Mutating a minibinder against a MarR family transcriptional regulator

Target, a MarR family transcriptional regulator: MLHSIGASAVPPPHRPWDPDDSPDFHASRLLLLVAECGSAPGPHIAGRTKLAKLDFFLRYPAFLERAHTELADTLSGQGAFRASMPEEVEAPMIRYRFGPWDPRYRQFLAFLMARGLITITTSHRPERVRLTSGGKRAAGALADMDEFHPIVTRCRAMRDNLAQWSGTDLKNLVYQLFPEEVADLAYHQEIRP

Starting binder: MTKVEELLLEAIELFLKGDNEELLEDTLFLIADEFIDTSTEKSKEYEIELKNGDIVTITVYDYDEDLLQIVESIYDQIEEYKKRQ

Backbone model:
Amino acid sequence: MLHSIGASAVPPPHRPWDPDDSPDFHASRLLLLVAECGSAPGPHIAGRTKLAKLDFFLRYPAFLERAHTELADTLSGQGAFRASMPEEVEAPMIRYRFGPWDPRYRQFLAFLMARGLITITTSHRPERVRLTSGGKRAAGALADMDEFHPIVTRCRAMRDNLAQWSGTDLKNLVYQLFPEEVADLAYHQEIRP
Amino acid sequence: MTKVEELLLEAIELFLKGDNEELLEDTLFLIADEFIDTSTEKSKEYEIELKNGDIVTITVYDYDEDLLQIVESIYDQIEEYKKRQ
């Protein structure tokens, strides 16, 4: 998908056993996450660990719904997300020392950089994952595809609330809301909905 | 100093200060990336001189490019240094 959107008008066919095995699908999800939830300018997301916490809510719709239910009083003008659509199965994230993580993020980010869709800049700390102009065009094309509609919907549900939070605040929320599902898991165990 | 050494110093000082866990976490991932991208060795030992004058020895292992294990190993070594203080 991103392989072709960044380099050509016709994406290659998805070939895997399921979407959770496809680096292209995961990279596409991250590109959309930066495009929809990132801060100006760019857009960009400041820090890989913040990216991972937002991706956690993106990959676990039931947990996003729980977070929005808990935050309902503070979601003034935003509307709470409800998990109403079947979601594609993604490979589970793991419990890591600093919260939910996917060990393949380096691969996904490298894939996006190699196609000129993002840059990672160190002139600011934490490091910023920023869309290029090519990345913006690719994200726009992905957002128009039916396959990515559920992902875009969840990204937009977070854009004006959780996406504005620091990575630290997001981590603390995850631990507060999901003690059994996340906080109490041993490191490297899979996070299950 | 090499870039890995500069980032290690920053990470240790952030840990000791204790007021920006998010930046520490992201700095550890930068160390792992830089080590994977630039090192030809499976592990390398670094001696880092801190602002307080102490010298901290950190060994970075590449763990076959497993970023999480690299980061966890560095964090544990920094934590071990702090506990001996």

Every structure and every effect on binding described here comes from computation, not from experiment.

1. Is the interaction with the target likely to be reinforced by the binder mutations E21->D, V71->P and D76->G? Result: No, it is predicted to be undermined. Binder D21 keeps the salt bridge to target K171, but positions 71 and 76 lose hold of target Y96 and R97. Proline and glycine may also destabilize the binder's third helix. The starting binder remains the template, the design on which the next candidate is built.

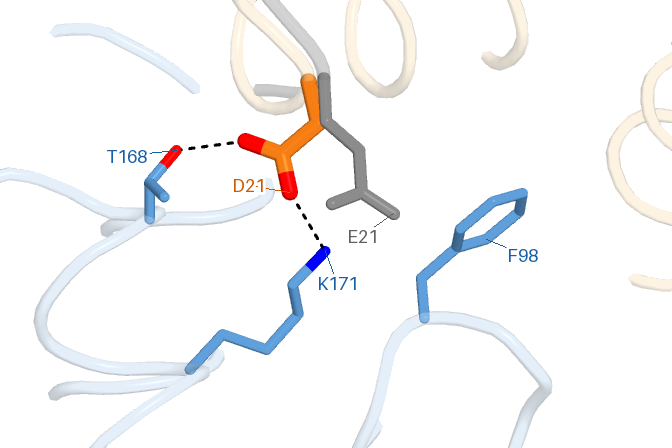
E21->D near target F98, T168 and K171, with the old side chain gray, the new one orange and target residues blue. Only one of the repeated predictions is pictured each time, with dashes for its possible hydrogen bonds; the discussion ignores those that don't recur across predictions.

2. Does the candidate with E21->Y, D26->A and Y75->Q lose affinity for the target? Result: Yes, predicted affinity falls sharply. No reliable bound arrangement emerges, so its contacts are unknown. In the template, E21 pairs with target K171, D26 hydrogen-bonds to target R48 and T49, and Y75 rests against target R97 and F98.

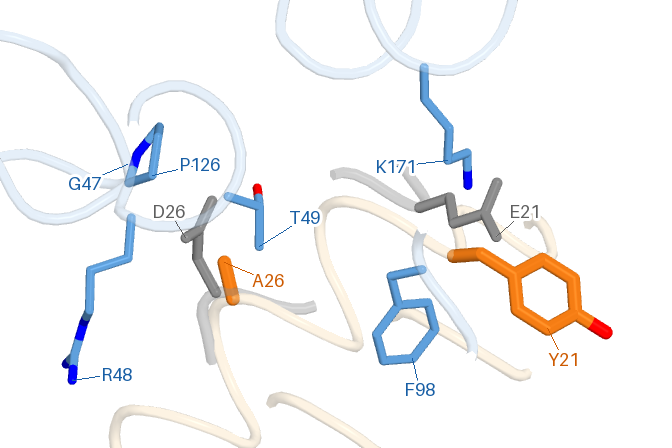
D26->A and E21->Y, overlaid on the template's pose, near target R48, T49 and K171.

3. Is the F29->Y candidate worth synthesizing if my goal is tighter binding? Result: No, it is expected to bind worse. In the binder's second helix, tyrosine keeps phenylalanine's contacts with target T49 and W101 but loses those with R48 and Y96. Binder D26 also loses its hydrogen bond to the target R48 backbone, suggesting that the added hydroxyl crowds this site.

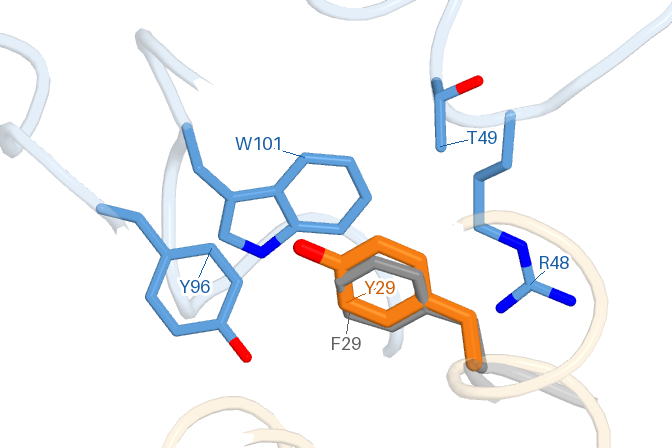
F29->Y among target R48, T49, Y96 and W101.

4. Does L30->E reduce binding to the target? Result: No, it greatly increases predicted binding. Leucine in the second helix only lies against target R125 and E127, whereas glutamate forms a salt bridge with R125 and a hydrogen bond to the E127 backbone. These apparently outweigh the like charge of E127, which also gains binder K3 as a partner. This candidate becomes the template.

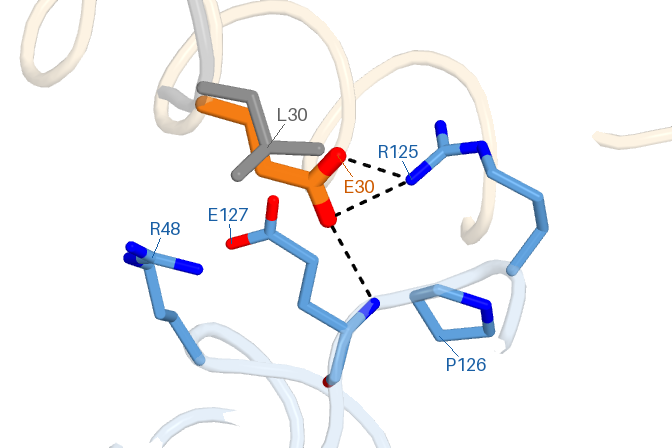
L30->E beside target R125, P126 and E127.

5. Is the candidate with L7->P, L23->F and E72->A worth pursuing for binding? Result: No, its modelled binding is far worse. Binder F23 still touches target R125 and P126, but A72 gives up a hydrogen bond to target H188. Proline may distort the first helix, where binder K3 loses target E127, though no single mutation can be blamed.

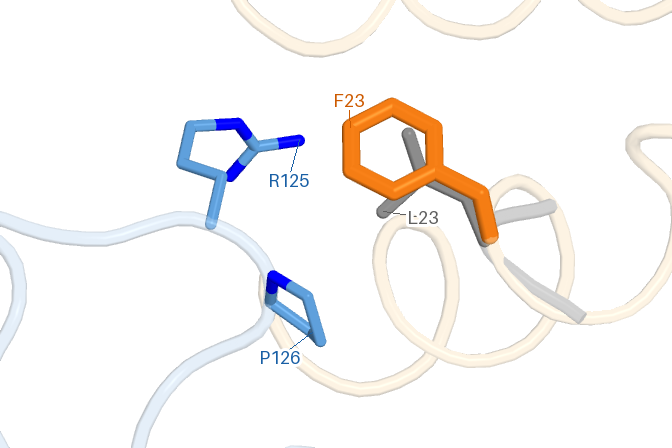
L23->F beside target R125 and P126.

6. Would the E30->A candidate be preferred over the template for engaging the target? Result: No, the template is predicted to bind far better. Alanine only grazes target R125, losing both the salt bridge and the bond to the target E127 backbone. Binder D26 picks up similar interactions, but they apparently cannot replace those of E30.

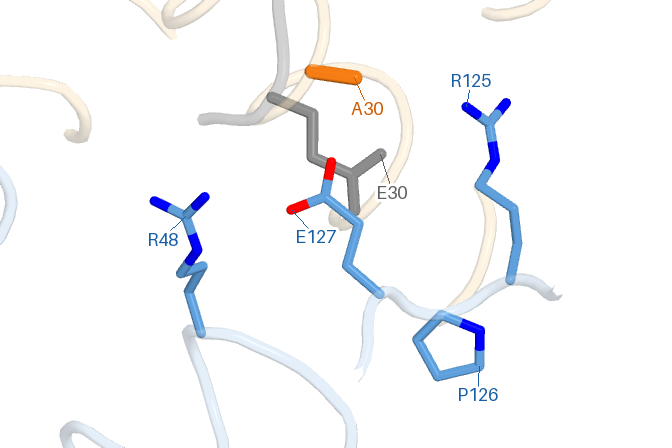
E30->A beside target R125, P126 and E127.

7. Is the interaction likely to be reinforced by L28->G, E65->H and L68->F? Result: No, it is predicted to be severely undermined. In the template, L28 meets target F98, loop residue E65 skims target R106, and L68 nestles among target I94, Y96, W101 and H188. The candidate cannot be placed reliably, so contacts do not show which mutation matters.

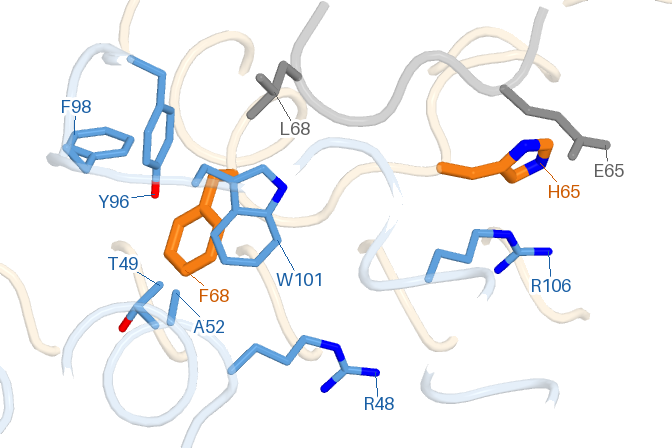
L68->F and E65->H, overlaid on the template's pose, near target Y96, W101 and R106.

8. Does the L23->E candidate lose affinity for the target? Result: Yes, much of the computed affinity is lost. Leucine in the second helix sits against target R125 and P126, while glutamate makes no lasting contact. Binder D26 also loses part of its hold on target G47 and R48. Despite the nearby arginine, this spot seems to need nonpolar packing.

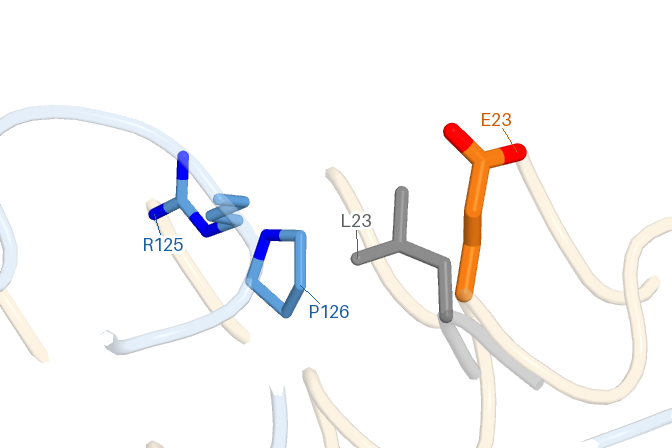
L23->E beside target R125 and P126.

9. Is the F29->V candidate worth synthesizing for tighter binding? Result: Yes, it is predicted to bind better. The template's phenylalanine touches target T49, Y96 and W101, whereas valine touches target R48 and W101, and binder V71 now reaches target F98. A smaller nonpolar side chain may let the helices settle more comfortably. F29->V joins L30->E in the template.

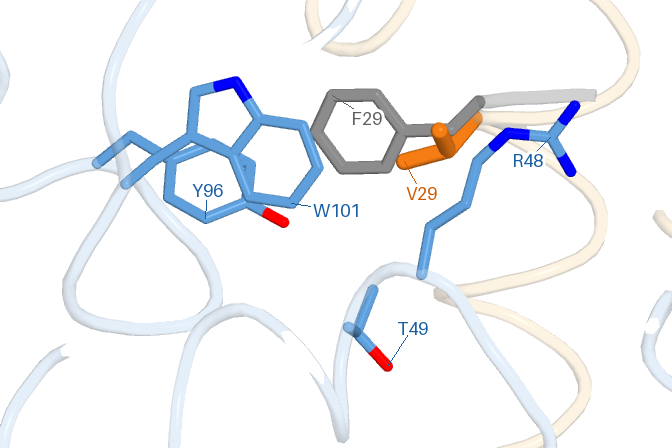
F29->V among target R48, T49, Y96 and W101.

10. Does D76->E reduce binding to the target? Result: No, predicted binding holds about level. The longer acid in the third helix loses the salt bridge to target R97, while binder V71 gains contact with target Y96. The bridge may be dispensable, or the changes may cancel. The template keeps D76.

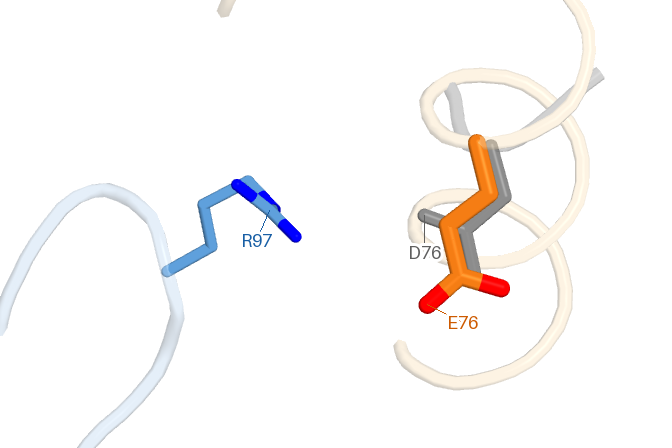
D76->E near target R97.

11. Is the E22->D candidate worth pursuing? Result: Not for binding, which is computed to be about the same. Both acids, early in the second helix, hydrogen-bond to target G167 and T168. Aspartate adds packing and a backbone bond at target T168 without evident benefit, so the template keeps E22.

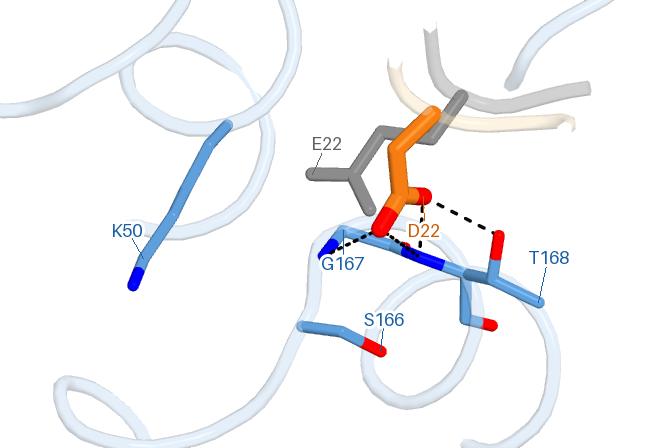
E22->D near target S166, G167 and T168.

12. Would the V71->R candidate be preferred over the template? Result: No, the template is expected to bind better. Arginine trades valine's contact with target F98 for packing and a hydrogen bond at target Y96, and binder L68 loses target I94. A long, charged side chain may fit this aromatic patch poorly.

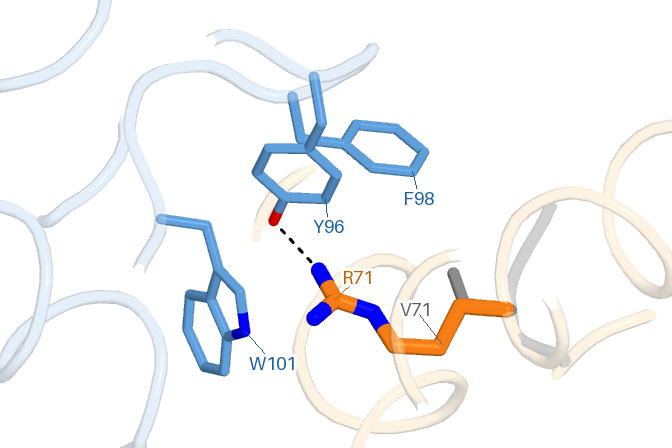
V71->R among target Y96, F98 and W101.

13. Is the interaction likely to be reinforced by L67->E, L68->Q and Q69->K? Result: Yes, it is predicted to be reinforced. In the binder's third helix, E67 largely withdraws from target W101 and R106, Q68 keeps target Y96 and W101 but loses I94, and K69 newly reaches target H188. Binder D66 and E72 gain hydrogen bonds to target Y96 and the R97 backbone, respectively, which may explain the gain. No mutation can be credited alone, and all three enter the template.

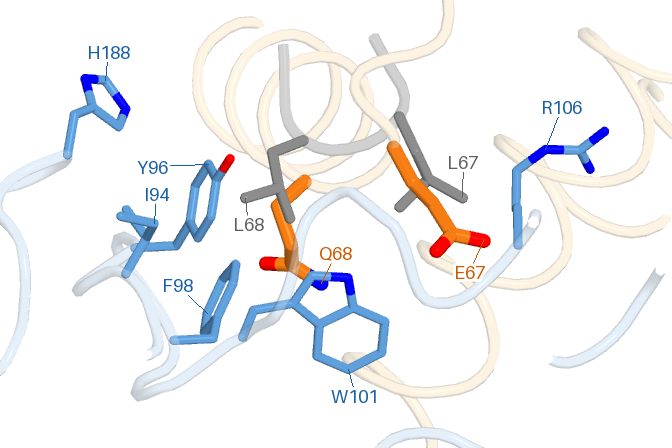
L68->Q and L67->E near target Y96, W101 and R106.

14. Does the candidate with D26->E, E72->R and E79->M lose affinity? Result: Yes, the predicted loss is large. Binder E26 retains the hydrogen bonds to target R48 and T49. However, binder R72 leaves target R97 and H188 for Y187, and M79 drops a salt bridge to target R97. Removing two acids near that arginine plausibly contributes.

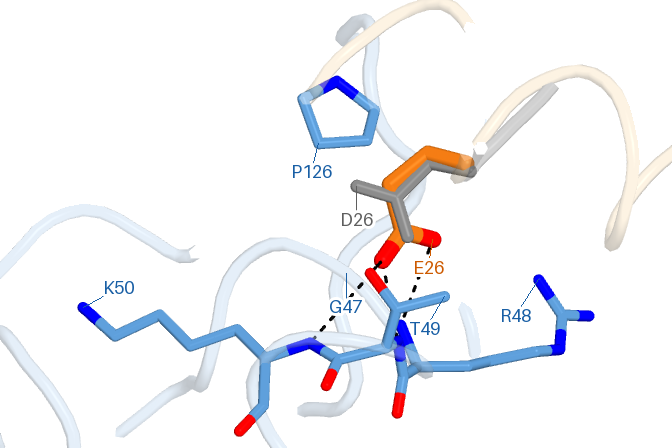
D26->E beside target R48, T49 and K50.

15. Is the D26->W candidate worth synthesizing for tighter binding? Result: No, its modelled binding is worse. Aspartate hydrogen-bonds to the backbone of target R48 and T49 and to the T49 side chain. Tryptophan abandons these bonds and lies against target R125, P126 and E127, where its bulk seems a poor substitute.

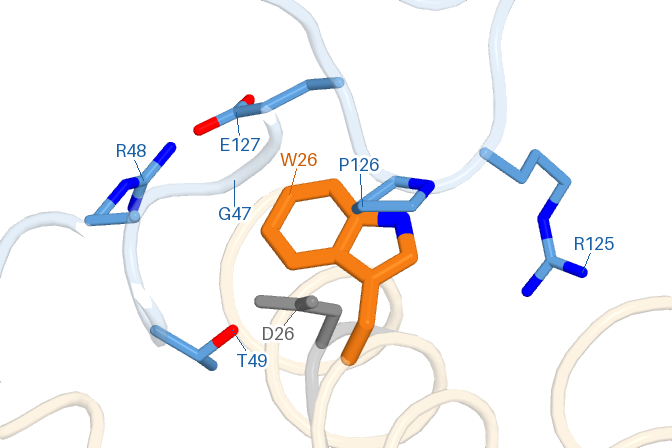
D26->W near target R48, T49, R125 and P126.

16. Does E72->R alone reduce binding to the target? Result: Yes, it reduces predicted binding. Glutamate's hydrogen bonds to target H188 and the R97 backbone give way to contact with target Y187. Arginine also brings positive charge close to target R97, which probably repels it.

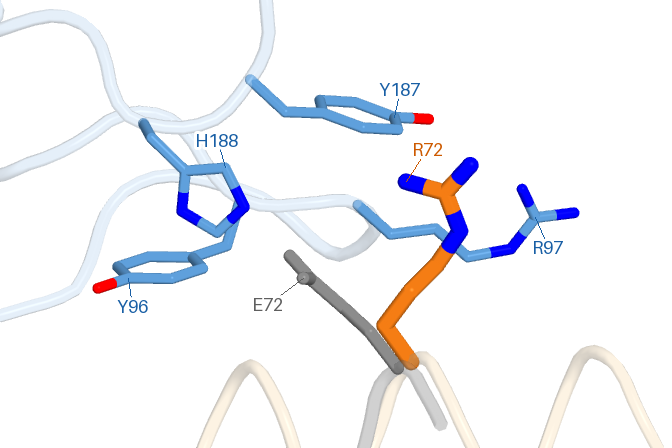
E72->R near target R97, Y187 and H188.

17. Is the candidate with E21->R, L28->F and V29->L worth pursuing for binding? Result: No, it is predicted to bind worse. Binder F28 still meets target F98, and L29 still meets target R48 and W101, but R21 loses the salt bridge to target K171. Charge reversal, added bulk or both may be responsible.

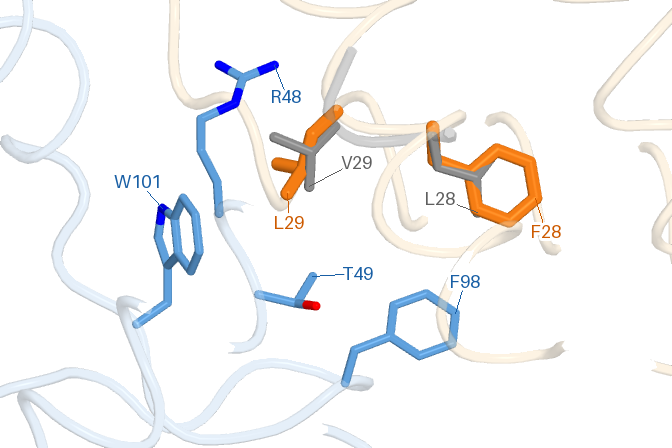
V29->L and L28->F near target R48, F98 and W101.

The best design overall is candidate 13, which carries L30->E, F29->V, L67->E, L68->Q and Q69->K. It is predicted to bind far better than the starting binder, and its interface is modelled with confidence.

Final binder: MTKVEELLLEAIELFLKGDNEELLEDTLVEIADEFIDTSTEKSKEYEIELKNGDIVTITVYDYDEDEQKIVESIYDQIEEYKKRQ

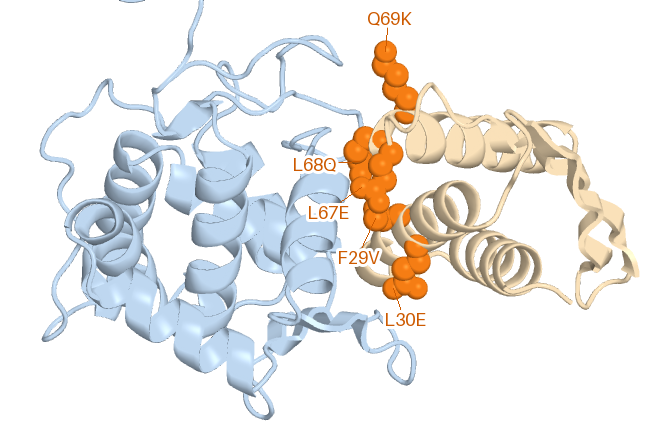
The final complex, with the target pale blue, the binder pale orange and the mutated side chains as orange spheres.

What does this target want from a binder? The predictions favor an acidic second helix facing the target's arginines and lysines. The clearest gain is glutamate at binder position 30, which engages target R125 and the E127 backbone. Aspartate suits position 26, against target R48 and T49, and either acid serves at 22. Binder E21, E25, D33 and D37 add salt bridges, though none is tested alone. Among these charges, the predictions favor nonpolar side chains: leucine at 23, against target R125 and P126, and a compact valine at 29, against target R48 and W101.

On the binder's third helix, they favor valine at 71 beside target F98, glutamate at 72 beside target R97 and H188, and E67, Q68 and K69 as a group. They disfavor alanine at binder position 30, glutamate at 23, tryptophan at 26, aromatic rings at 29, and arginine at 71 or 72. Every candidate that puts proline or glycine in a helix is also predicted to bind worse, although each carries other mutations too.